Q: What surface does this minibinder cover on the Stage 0 sporulation protein A homolog from Desulfofundulus?

Target: MALVLVVDDEEIICNLLAEVFRNAGYRVRTAYGGREAMDLIFQESPDVVLLDVHLPDANGMKLLERICQYDRHLPVILMSAAGTAEMAARAVKAGAFDFLCKPFNLQKLLRVIEKALEFRQAGAVEGASLQSV

Starting binder: SDEEEREELFQILMKVFVRNFKRSLERLIRKIKRNGGPSEEDLKEIEELFEKAKRAFQFILAMFSQ

Computed backbone of the complex, before any changes:
Amino acid sequence: MALVLVVDDEEIICNLLAEVFRNAGYRVRTAYGGREAMDLIFQESPDVVLLDVHLPDANGMKLLERICQYDRHLPVILMSAAGTAEMAARAVKAGAFDFLCKPFNLQKLLRVIEKALEFRQAGAVEGASLQSV
Amino acid sequence: SDEEEREELFQILMKVFVRNFKRSLERLIRKIKRNGGPSEEDLKEIEELFEKAKRAFQFILAMFSQ
Repeated sequence: MALVLVVDDEEIICNLLAEVFRNAGYRVRTAYGGREAMDLIFQESPDVVLLDVHLPDANGMKLLERICQYDRHLPVILMSAAGTAEMAARAVKAGAFDFLCKPFNLQKLLRVIEKALEFRQAGAVEGASLQSV
Repeated sequence: SDEEEREELFQILMKVFVRNFKRSLERLIRKIKRNGGPSEEDLKEIEELFEKAKRAFQFILAMFSQ
């Protein structure tokens, strides 16, 4: 069962998203800041991270950089209330799997998460195939 | 059915919303009573609480749009 990490400084947003993902059959952890998020990444090894750009103790873009340095195959989806096409392009160029403008509908959210998990799974299968040859 | 599951999720999210807002409001009320009555900073905190509630509710509605 895949583990989703939700990182947002608003407790209510974390709680709402956690219920959405649990209802969809995922395990969920929540973090309210960058340090807590990194601790959970080290300890729990989530399969996907949904990350707000604006956090109290860190810029989400800077946290994205740290996550990519730690695990280049961990898909990170950024979200922002102030999202633009230019911001989304910068995020993907910086290593984000995708970028979501808040608010977003349930179908779009779950589709993006599912695609991220598919890409993570495909990376694991390719690695195993190379080792077995 | 999918419609029943979707309605159940909406009800769950509304309960989470109500509980979070109620807890936040109760915390603010206790702070005001402890401090001997509302201040200008408390008015600003009340306004911020309602703006956060509005955004959270709009977030739920957007998730269930189309």

A: Its two helices cover the target's E10 to N23, mostly helix, and the neighboring K102 to L106, mostly loop. Every structure and binding change here is computed, with no measurement to confirm it.

Q: What does L13->Q + A62->G do?

A: It is computed to be unfavorable. Binder L13 rests against target L16, E19 and V20, whereas glutamine keeps only L16, hydrogen bonding to its backbone. Glycine loosens the contact with target P103. Either loss of nonpolar packing could be responsible.

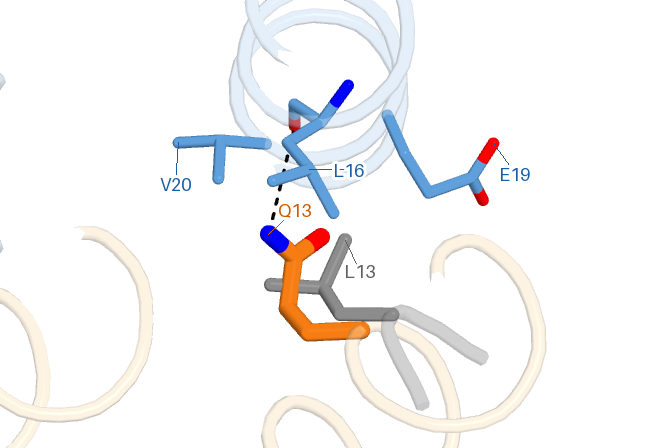
L13->Q near target L16, E19 and V20, with the old side chain gray, the new one orange and target residues blue. These views use one predicted model apiece and draw its polar contacts as dashes; some don't hold up in repeat predictions, and the text doesn't count them.

Q: And L9->G + F59->E?

A: The pair is computed to be strongly unfavorable, and the binder cannot be placed reliably. Originally, binder L9 meets target N23, and F59 lies among target I13, L17 and K102 to F104. Burying a charge there is probably costly, though glycine may also weaken the first helix.

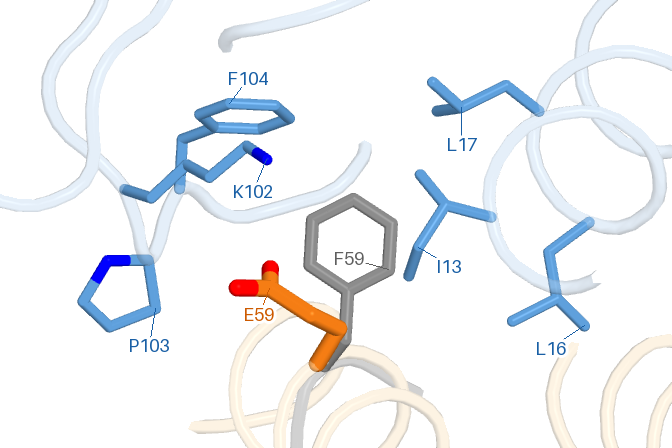
F59->E with target I13, L17, P103 and F104.

Q: What about I12->R + F17->L?

A: This variant is computed to be favorable and becomes the baseline. Arginine keeps isoleucine's contact with target E19, adding a salt bridge to it and a hydrogen bond to target N23. Leucine settles against target I12, which phenylalanine only grazed. Both substitutions plausibly help.

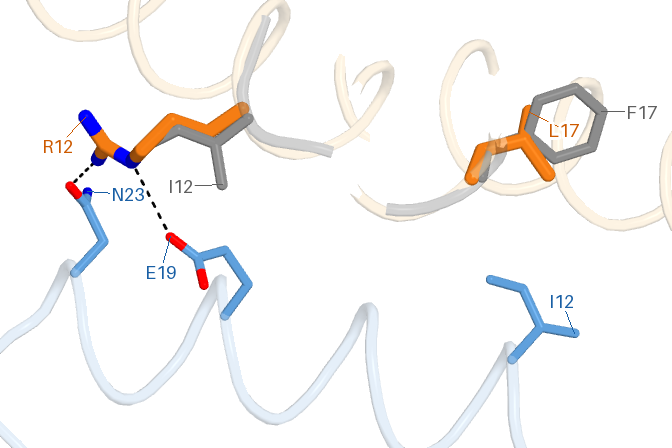
I12->R + F17->L with target I12, E19 and N23.

Q: How does L13->N + M63->I fare?

A: It is computed to be highly unfavorable. Asparagine hydrogen bonds to target E19 but gives up V20. Isoleucine trades methionine's contact with target V20 for F104 and L106, and binder R12 loses its bond to target N23. Polarity at 13 or branching near the backbone at 63 may fit poorly.

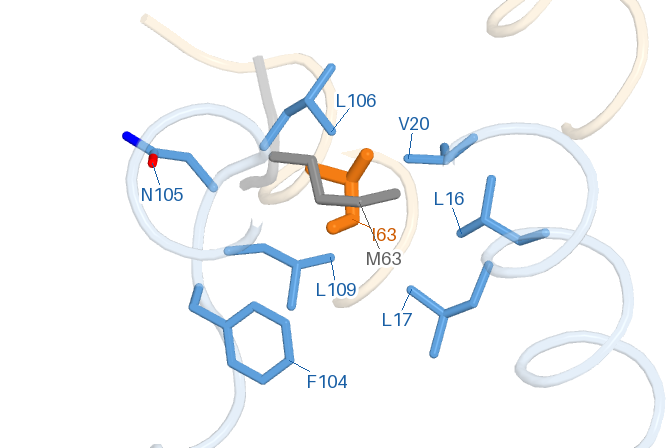
M63->I with target V20, F104 and L106.

Q: And N20->T + M63->L?

A: The change is computed to be favorable, so both substitutions join the baseline. Threonine keeps asparagine's contact with target I12, reaches E11 and hydrogen bonds to N15. Leucine leaves target V20 for F104, N105 and L106, preserving the backbone hydrogen bond to L106. The credit cannot be divided.

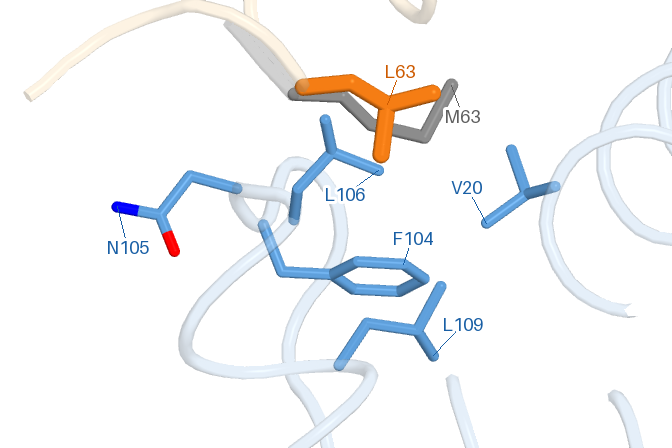
M63->L with target V20, F104, N105 and L106.

Q: What comes of L43->R + K52->S?

A: The effect is computed to be neutral, and the baseline stays. Neither residue at binder position 43 engages the target. Serine hydrogen bonds to target E10, which lysine only brushed, but an exposed bond may gain little over one to water.

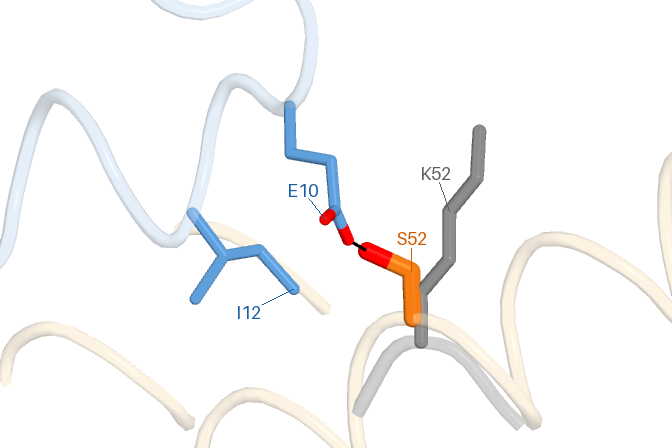
K52->S with target E10 and I12.

Q: And K33->R + I46->L?

A: This too is computed to be neutral. Both substitutions are conservative, and neither position has lasting contact with the target before or after.

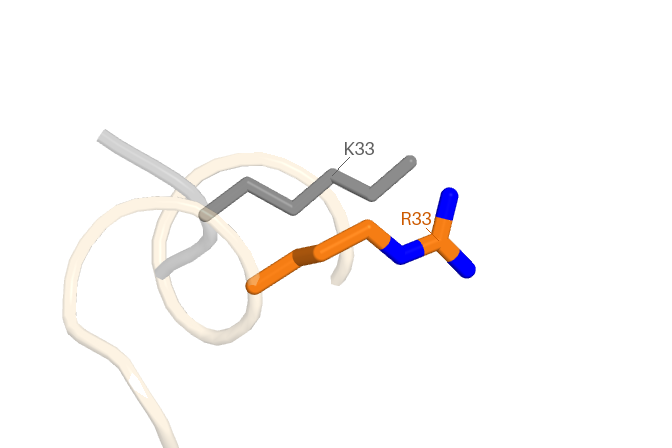
K33->R, with no target residue near enough to draw.

Q: What about K52->S + F59->L?

A: Binding is computed to be essentially unchanged. Serine again bonds to target E10, and leucine reaches target I13, L17 and F104 just as phenylalanine does. An aromatic ring seems dispensable here.

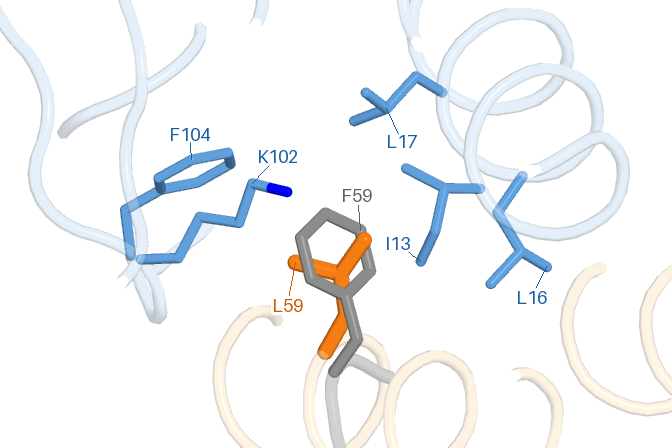
F59->L with target I13, L17 and F104.

Q: And K52->S + S65->A?

A: Neutral is again the computed result. The bond to target E10 returns without evident benefit, while binder position 65, in the tail, only skims target N105 as either residue.

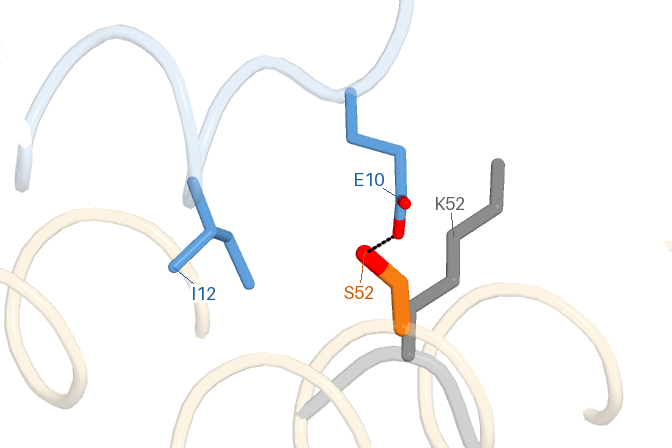
K52->S beside target E10 and I12.

Q: How does K52->F + F59->M turn out?

A: It is computed to be unfavorable. The new ring at 52 leans on target E10, an unpromising partner for a nonpolar group. Methionine retains target I13 and L17 but loses F104, which phenylalanine and leucine both reach, so that loss may matter.

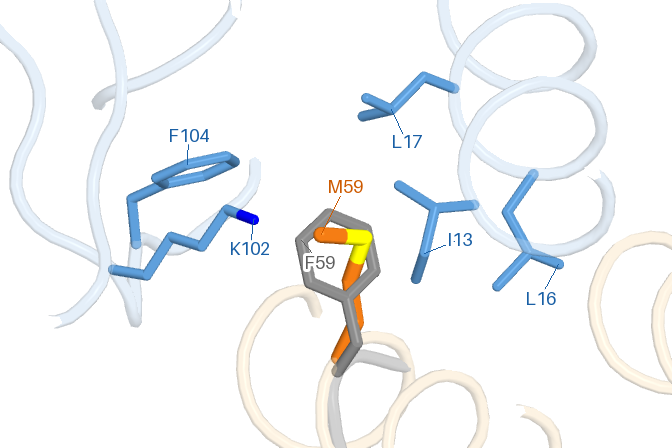
F59->M with target I13, L17 and F104.

Q: What does L9->R + A56->G do?

A: Together they are computed to be neutral. Arginine keeps leucine's contact with target L106 but drops N23, and glycine loses alanine's hold on target I12. Binder F59 gains target L16, perhaps compensating.

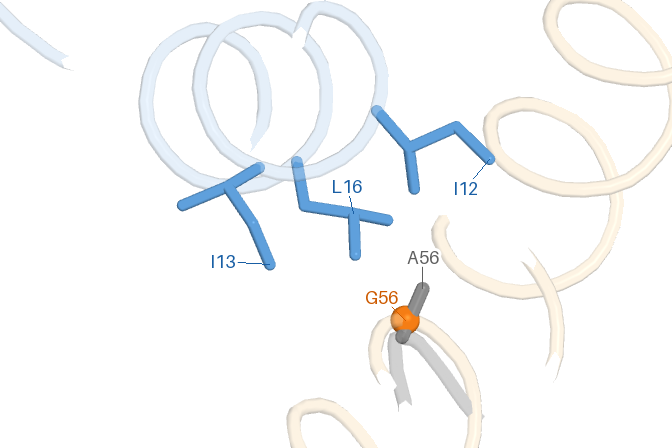
A56->G with target I12, I13 and L16.

Q: And T20->Y + R55->K?

A: No appreciable change is computed. Tyrosine still covers target E11 and I12 but lacks threonine's bond to N15, and lysine lacks arginine's salt bridge with target E10. Neither polar link appears essential, although added packing elsewhere could mask a cost.

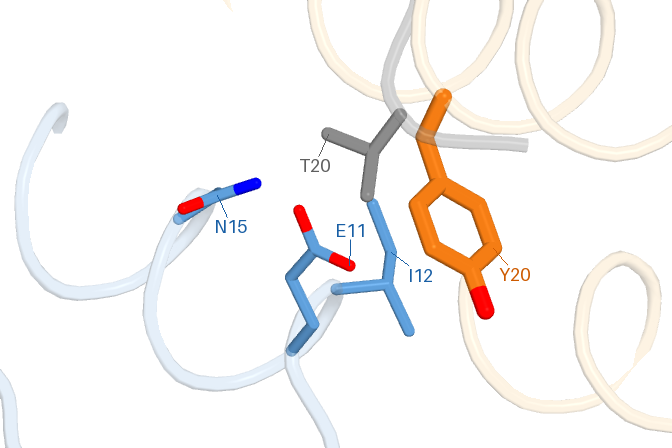
T20->Y with target E11, I12 and N15.

Q: What about K52->Y + L63->F?

A: This variant is computed to be strongly unfavorable. Tyrosine rests against target E10. Phenylalanine adds target L17 and V20 while leaving N105, but binder F59 loses target L17 and binder L9 loses target L106. The larger ring may crowd its neighbors.

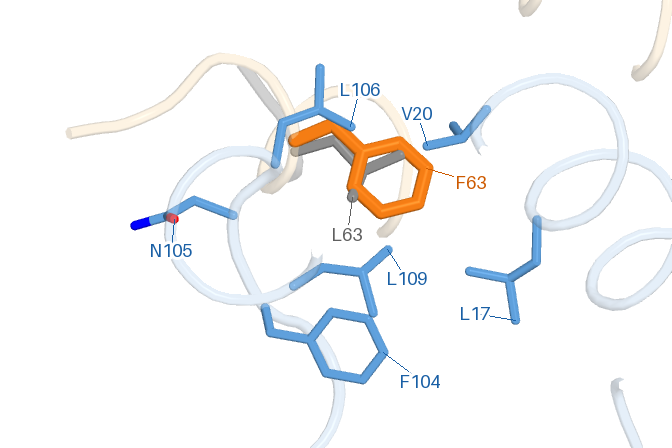
L63->F with target L17, V20, F104 and L106.

Q: And K52->H + L63->V?

A: The computed effect is heavily unfavorable. Histidine meets target E10, while valine keeps target L106 but falls short of F104 and N105. Binder L9 and F64 also lose target L106. Valine probably underfills the site, though a cost from histidine cannot be excluded.

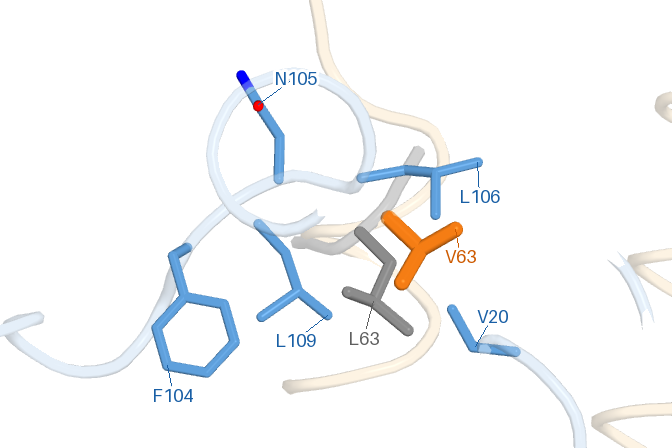
L63->V with target F104, N105 and L106.

Q: How about L13->M + A56->D?

A: It is computed to be unfavorable. Methionine holds target L16 and V20 but not E19. Aspartate still touches target I12 yet brings a negative charge close to target E10. That repulsion may contribute, despite a new salt bridge from binder K52 to E10.

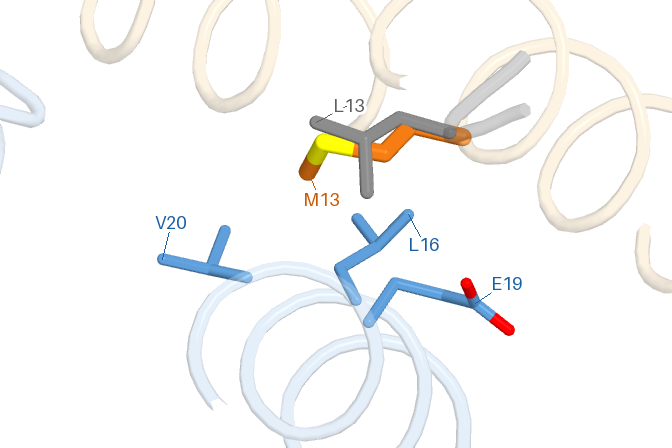
L13->M with target L16, E19 and V20.

Q: And A56->Y + A62->T?

A: The combination is computed to be unfavorable. Tyrosine extends beyond target I12 to I13 and hydrogen bonds to E10, while threonine sits closer than alanine to target P103 and F104. However, binder T20 loses target E11 and N15, suggesting that the added bulk shifts the first helix.

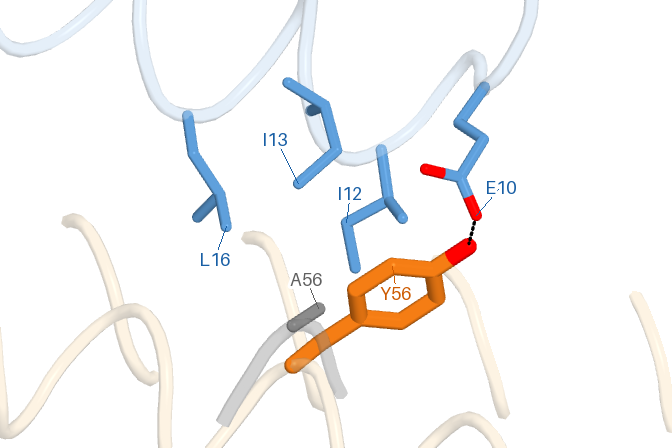
A56->Y with target E10, I12 and I13.

Q: What does T20->S + R27->E do?

A: This pair is computed to be unfavorable. Serine keeps target I12 but loses E11 and the bond to N15. Glutamate removes binder R27's salt bridge with target E11. Since T20->Y is tolerated without the N15 bond, losing both holds on E11 is the likelier explanation.

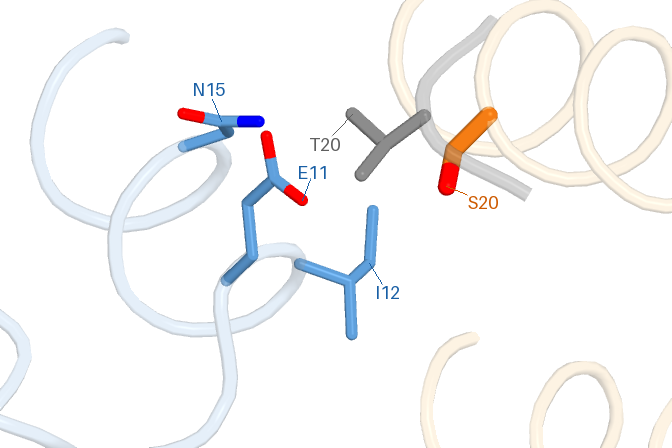
T20->S with target E11, I12 and N15.

Q: Which design comes out best?

A: The baseline carrying I12->R + F17->L + N20->T + M63->L, which has a confidently modelled interface and is predicted to bind better than the start.

Final binder: SDEEEREELFQRLMKVLVRTFKRSLERLIRKIKRNGGPSEEDLKEIEELFEKAKRAFQFILALFSQ

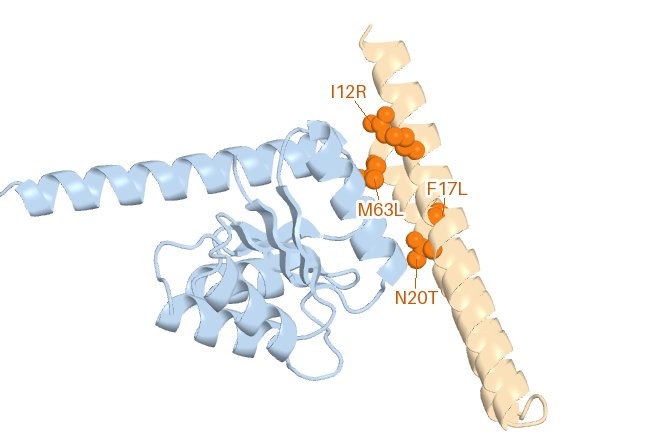
The final complex, with the target pale blue, the binder pale orange and side chains that differ from the start as orange spheres.

Q: What does this target want from a binder?

A: Paired substitutions leave individual roles uncertain, but the predictions favor a closely fitted nonpolar core. That means leucine at binder 13, against target L16 and V20; phenylalanine or leucine at 59, reaching target F104; and leucine at 63, along target F104 to L106. Binder V16 and I60 also cover target L16, though neither is varied. Position 56 seems to need a small residue.

Around the core, they favor arginines at binder 12 and 27, facing target E19 and E11, with leucine at 17 and threonine at 20 near target I12.

They disfavor variants with polar residues at binder 13, acids at 27, 56 or 59, tyrosine at 56, or isoleucine, valine or phenylalanine at 63. Rings at 52 appear only in unfavorable variants, and an extra hydrogen bond from there to target E10 brings no predicted gain.